# Side-chain changes in a minibinder against an IstB-like ATP-binding protein

The target was an IstB-like ATP-binding domain-containing protein from Pseudomonadota.

Target sequence: MSTPAYDAGRLALMLNELSLPTIARLWPEFAERSDKEGWQATRLIGALLEHELAERAKRRIERHRAESHLGSNQDACDLRLQH

Starting binder sequence: SIDDLSEILILAGELLKAGSNPERARKIAEELDKKLKKVSGPEELAIYVAGIIAVIVDFLDEDEEEEEDEDELYEKIKKKSNKIVNKIKKLLNN

Here is the predicted structure of the unmutated complex.
Amino acid sequence: MSTPAYDAGRLALMLNELSLPTIARLWPEFAERSDKEGWQATRLIGALLEHELAERAKRRIERHRAESHLGSNQDACDLRLQH
Amino acid sequence: SIDDLSEILILAGELLKAGSNPERARKIAEELDKKLKKVSGPEELAIYVAGIIAVIVDFLDEDEEEEEDEDELYEKIKKKSNKIVNKIKKLLNN
Repeated sequence: MSTPAYDAGRLALMLNELSLPTIARLWPEFAERSDKEGWQATRLIGALLEHELAERAKRRIERHRAESHLGSNQDACDLRLQH
Repeated sequence: SIDDLSEILILAGELLKAGSNPERARKIAEELDKKLKKVSGPEELAIYVAGIIAVIVDFLDEDEEEEEDEDELYEKIKKKSNKIVNKIKKLLNN
């Protein structure tokens, strides 16, 4: 059916296997813009990383809302201040 | 190629761990840009970008505060990069 292993469906599976679902959704749009506008690769990486980190932070906040605050990093802050 | 991927992932790890040395961070980013421009086609670029971000996220998830010395840090970067390279190899070879 498809030619090489690079088709869009296989790329999406690879990104999800690497735990990067946000990038899997955004890649076609950002890759097209990067190609048309001549972005340097580091700009493309930074933009995608920012979106992935934002989604991870959102999921972390939602998990903490559903559970107790025992995952809070308050103790880590106190340890820093002790020294 | 796979060798290029490994080099690129090691550079990404070194960029993340450049710390507060902006001159070193800039040089590593420029080398990374140069290597990524050699990649043919947007699909191969996607694979390399995915690998880079996977390495960065893996370091951020690890939640270790202190890195003892540069040799131990470099070996840690190599181990994480090799893990991601092997995952990508399996997916490409299917």

All structures were computed models, and all binding outcomes were predicted from them rather than measured.

## The central helix and its flanks

The first design made the change I84Q in binder helix 4, where Ile84 only grazed target Leu18. It was predicted to be neutral, so the starting sequence remained the current lead. Gln84 made the same marginal contact, suggesting that little depended on a hydrophobic side chain there.

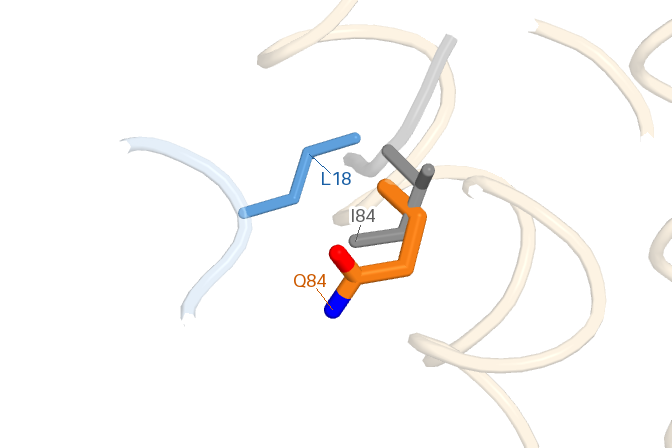
I84Q beside target Leu18, with the old side chain in gray, the new one in orange and the target residue in blue. These views use one predicted model apiece and draw its polar contacts as dashes; a bond that most other predictions lack is treated as absent in the text.

I53Q/V57A altered helix 3, where binder Ile53 sat among target Leu20, Ile23, Ile45, Leu48 and Leu49, and binder Val57 lay against target Arg56. The design scored far below the current lead. No reliable bound arrangement emerged. A polar amide probably suited this aliphatic pocket poorly, although shortening residue 57 may also have contributed.

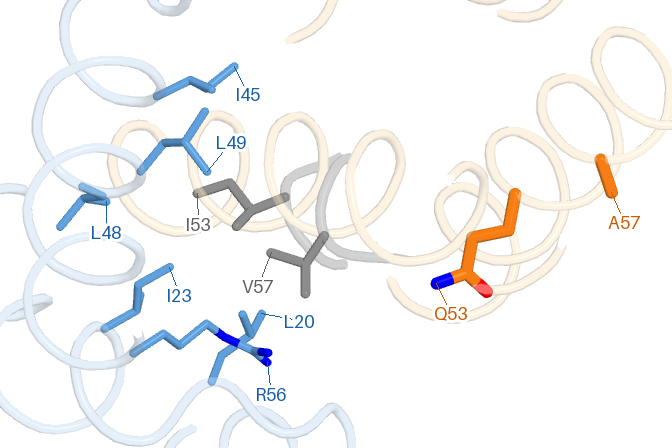
I53Q/V57A overlaid on the earlier pose, with target Leu20, Ile23, Ile45, Leu48, Leu49 and Arg56.

L36F/E65Q changed a helix 2 leucine touching target Ala41 and a loop glutamate with no persistent target contact. Predicted binding was essentially unchanged, and neither change was kept. Phe36 reached target Ile45 as well as Ala41, and binder Asp61 gained a salt bridge to target Arg60, but binder Ile47 lost target Tyr6. These shifts may have offset one another.

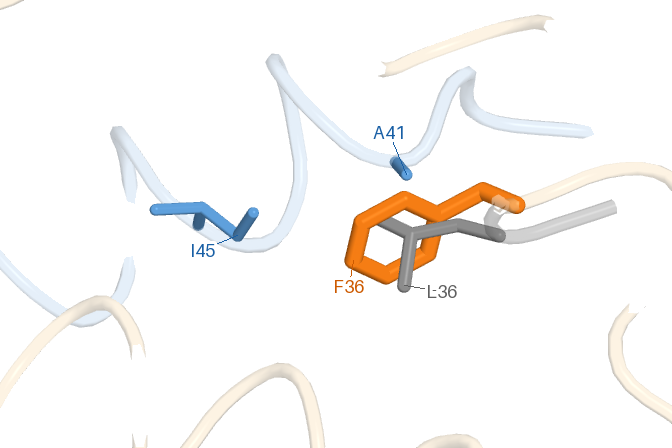
L36F with target Ala41 and Ile45.

In E44W/N93T, the original residues lay at the rim, Glu44 brushing target Tyr6 and Asn93 brushing target Arg10. The design scored level with the current lead and was set aside. Trp44 found no stable partner and Thr93 stayed marginal, although binder Ala54 gained contact with target Leu18. The large ring apparently had no target surface to settle against.

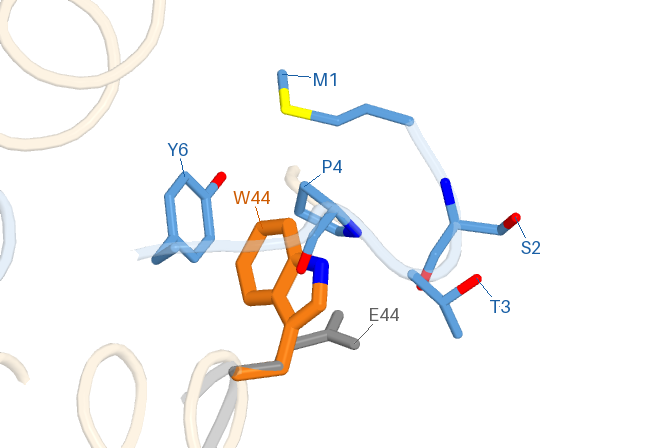
E44W with target Met1, Ser2, Thr3, Pro4 and Tyr6.

K87Q replaced a helix 4 lysine resting on target Leu18. The change was predicted to be neutral and was not retained. Gln87 still met Leu18, while binder Ile47 lost target Tyr6. The leucine contact probably relied on the methylene groups common to lysine and glutamine.

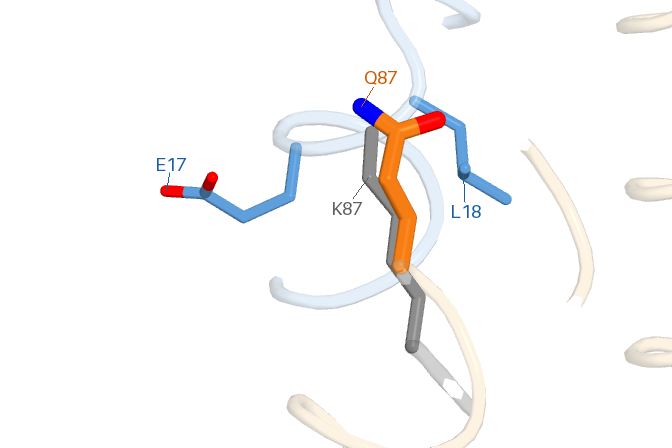
K87Q with target Glu17 and Leu18.

I47E/V49W/I53G changed binder Ile47, which touched target Tyr6 and Met14, binder Val49, which touched target Trp27 and Ile45, and binder Ile53 in the aliphatic pocket. The design was predicted to bind more weakly. It could not be placed on the target with confidence. A charge beside nonpolar residues, crowding by tryptophan, and a pocket left empty by helix-destabilizing glycine were all plausible causes.

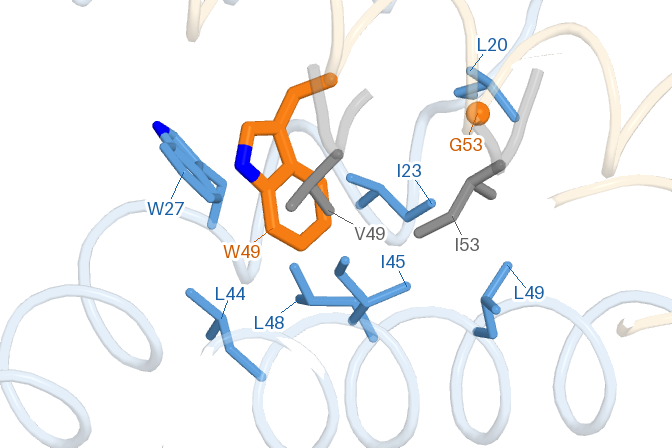
V49W/I53G with target Leu20, Ile23, Trp27, Leu44, Ile45, Leu48 and Leu49.

E43I replaced a helix 3 glutamate lying against target Tyr6. It scored about the same as the current lead, which stayed in place. Ile43 preserved that contact, and binder Ala29 picked up target Thr42. The tyrosine seemed to accept either a charged or an aliphatic neighbor.

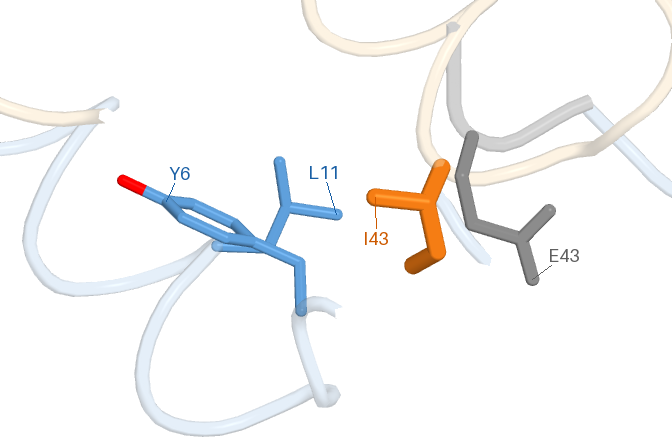
E43I with target Tyr6 and Leu11.

## The hydrogen-bonding sites on helices 2 and 4

D33Y replaced a helix 2 aspartate that touched target Gln40 and hydrogen-bonded to the backbone of target Ala41. The change was predicted to be deleterious. The modeled complex became uncertain, possibly because a bulky ring could not reproduce a short polar side chain's close approach to the backbone.

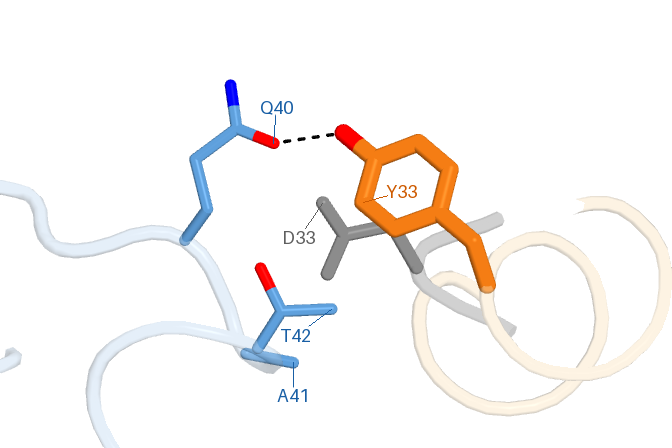
D33Y with target Gln40, Ala41 and Thr42.

D33N/L91F changed the same aspartate together with binder Leu91, which touched target Met14 and Glu17 and hydrogen-bonded through its backbone to target Arg10. Predicted to bind more tightly, this design became the current lead. Asn33 kept the aspartate's contacts and also engaged target Thr42, hydrogen-bonding to both its backbone and its side chain. Phe91 kept the backbone bond and lay across target Arg10, Leu13 and Met14. An amide able to both donate and accept hydrogen bonds may have helped, as may the broader nonpolar ring, but neither change was tested alone.

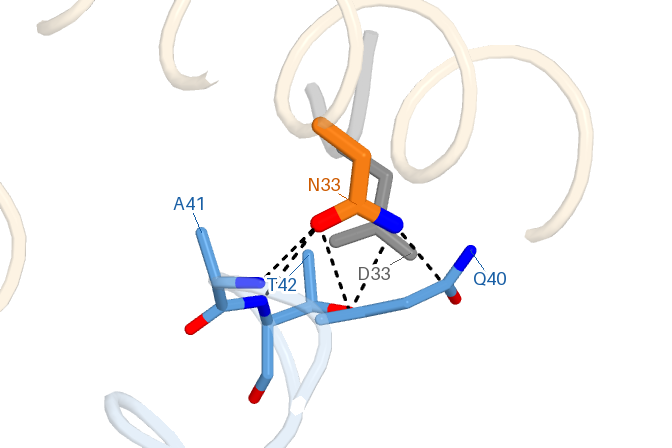
D33N with target Gln40, Ala41 and Thr42.

N33M/F91Y/L92I altered both of those binder residues and Leu92, which touched target Tyr6. The design scored below the current lead. Met33 made no lasting contact, and the binder also lost the contacts of Leu36 with target Ala41 and of Ala46 and Val49 with target Trp27. Tyr91 kept the phenylalanine's contacts and added target Glu17, whereas Ile92 only skimmed target Arg10. Losing the hydrogen bonds at position 33 was a likely cause, consistent with D33Y, though the other changes could not be excluded.

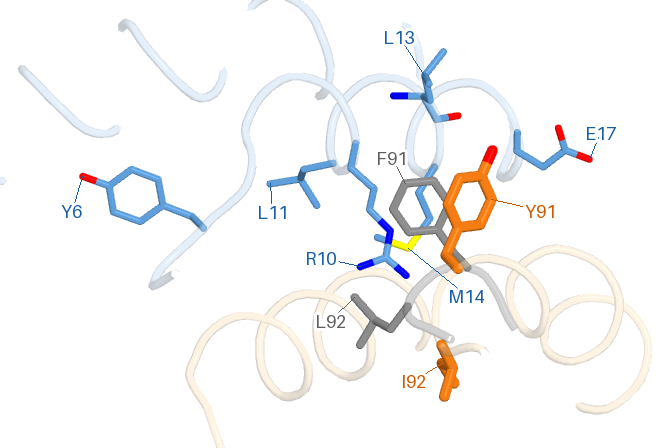
F91Y/L92I with target Tyr6, Arg10, Leu11, Leu13, Met14 and Glu17.

## Helix 3 and the periphery

I53L/I56M/D61E changed binder Ile53 in the aliphatic pocket, Ile56 against target Leu49, and Asp61, which formed a salt bridge with target Arg56. The combination was predicted to be beneficial and was carried forward. Leu53 contacted target Ile23, Ile45, Leu48 and Leu49, while binder Val57 took over the contact with target Leu20. Met56 stayed on Leu49, and Glu61 leaned on Arg56 without that salt bridge. Reshaped but still hydrophobic side chains may have fitted the surface better, although the individual contributions were unresolved.

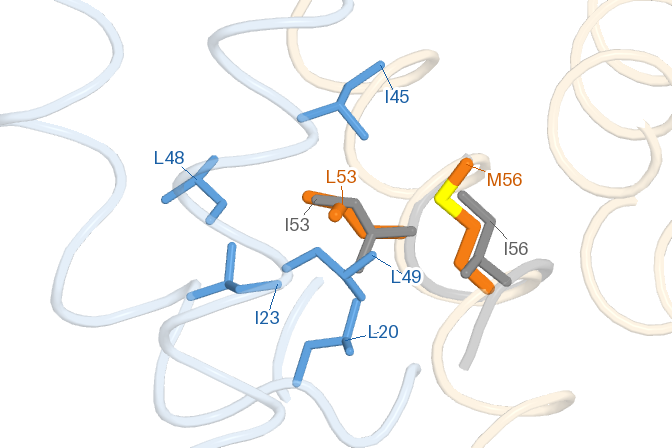
I53L/I56M with target Leu20, Ile23, Ile45, Leu48 and Leu49.

Y48K replaced a helix 3 tyrosine that had no consistent contact with the target. The design scored far above the current lead and took its place. Lys48 did not engage the target either, so the contacts did not explain the gain. An effect on the binder's own helix or surface charge was possible.

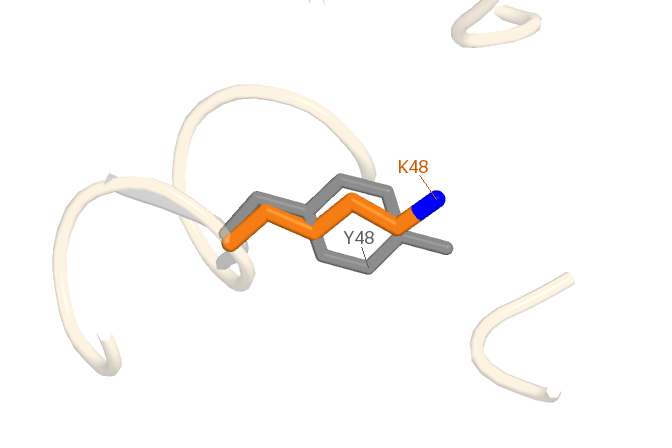
Y48K, with no target residue near enough to be drawn.

I47T changed a binder isoleucine that rested on target Met14. Binding was predicted to be weaker. Thr47 still reached Met14, but its smaller, more polar side chain probably covered the methionine less well. The earlier design containing I47E was consistent with this reading.

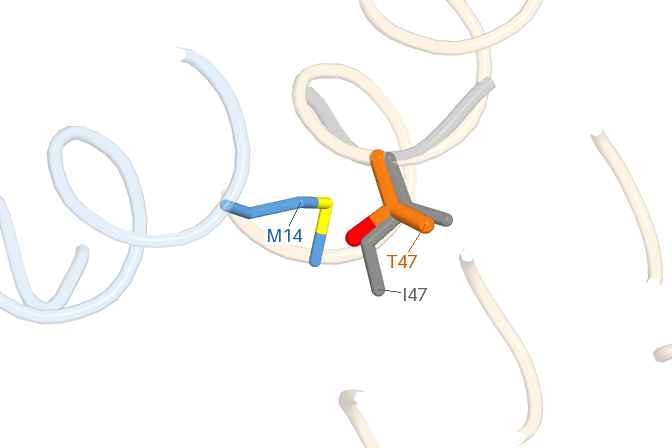
I47T with target Met14.

G19S changed a binder loop glycine with no regular partner on the target. It was predicted to be neutral and was not kept. Ser19 likewise stayed out of the interface, where a small added side chain presumably mattered little.

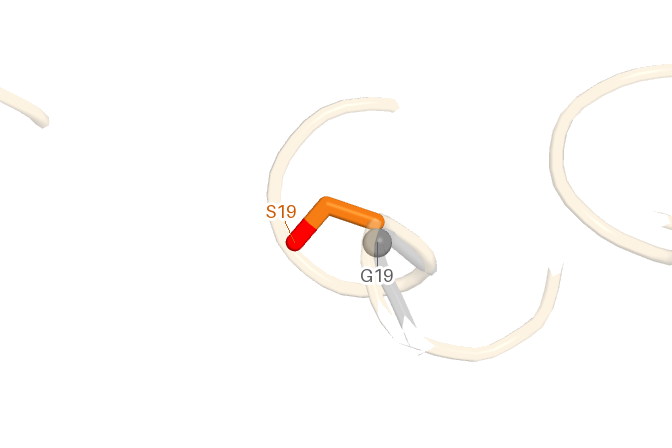
G19S, with no target residue close enough to be shown.

K48Y/V57I/L60I restored the noncontacting tyrosine and changed binder Val57, which touched target Leu20 and Arg56, and binder Leu60, which touched target Leu49 and Leu53. The design was predicted to bind much more weakly. Ile57 met target Leu20, Leu49, Glu52 and Leu53, Ile60 kept the leucine's partners, and binder Ile47 lost target Met14. Tyr48 again made no sustained contact. Given the effect of Y48K alone, its reversal probably explained much of the loss, leaving the effects of the new isoleucines uncertain.

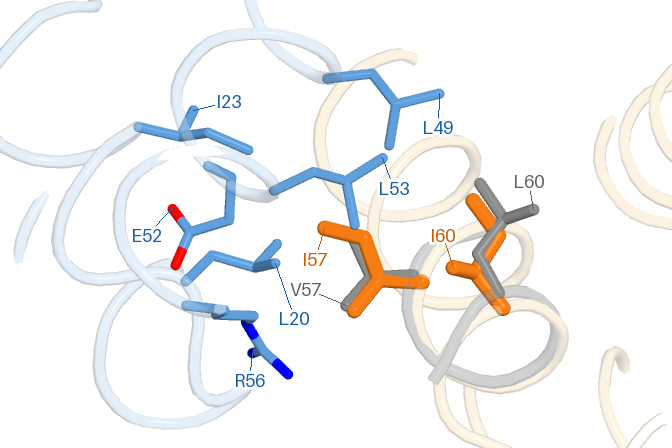
V57I/L60I with target Leu20, Ile23, Leu49, Glu52, Leu53 and Arg56.

A29I/E66Y/Y74L changed binder Ala29, in glancing contact with target Thr42, and binder Glu66 and Tyr74, both outside the interface. The design scored on a par with the current lead and was not adopted. Ile29 settled against Thr42 and binder Ile88 gained target Met14, while Tyr66 and Leu74 remained unengaged. The added contacts were perhaps too peripheral to matter.

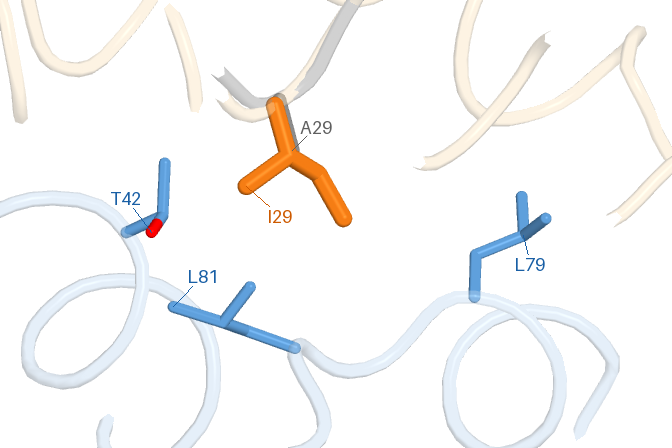
A29I with target Thr42, Leu79 and Leu81, the old binder overlaid on the new pose.

## The complete interface

The best design carried D33N/Y48K/I53L/I56M/D61E/L91F. It was predicted to bind much more tightly than the starting sequence, and its interface was modeled with confidence.

Final binder sequence: SIDDLSEILILAGELLKAGSNPERARKIAEELNKKLKKVSGPEELAIKVAGILAVMVDFLEEDEEEEEDEDELYEKIKKKSNKIVNKIKKFLNN

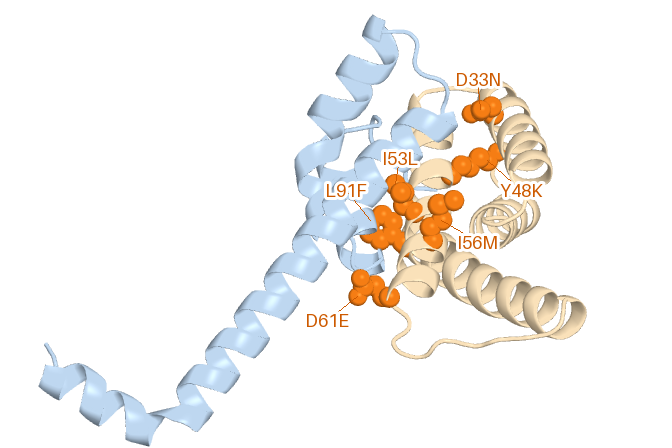
The final complex, with the target in pale blue, the binder in pale orange and the side chains that differ from the start as orange spheres.

The predictions favored a continuous nonpolar face on binder helix 3. Leu53 occupied the pocket formed by target Ile23, Ile45, Leu48 and Leu49, supported by binder Ala46, Val49, Ala50, Ile52, Met56, Val57 and Leu60, while binder Ile47 covered target Met14. Around this face, the favored design placed a short polar residue, Asn33, at target Ala41 and Thr42, an aromatic Phe91 over target Leu13 and Met14, and an acidic Glu61 beside target Arg56, with a salt bridge to target Arg60 in the final model. These three changes arose only in combinations, whereas the strong preference for lysine over tyrosine at binder position 48 was isolated, though unexplained by contacts.

The predictions disfavored tyrosine at binder position 33 and threonine at 47, as well as combinations that put methionine at 33 or glutamine or glycine at 53. Adding hydrophobic bulk at binder rim positions 29, 36, 43 and 44 brought no predicted benefit.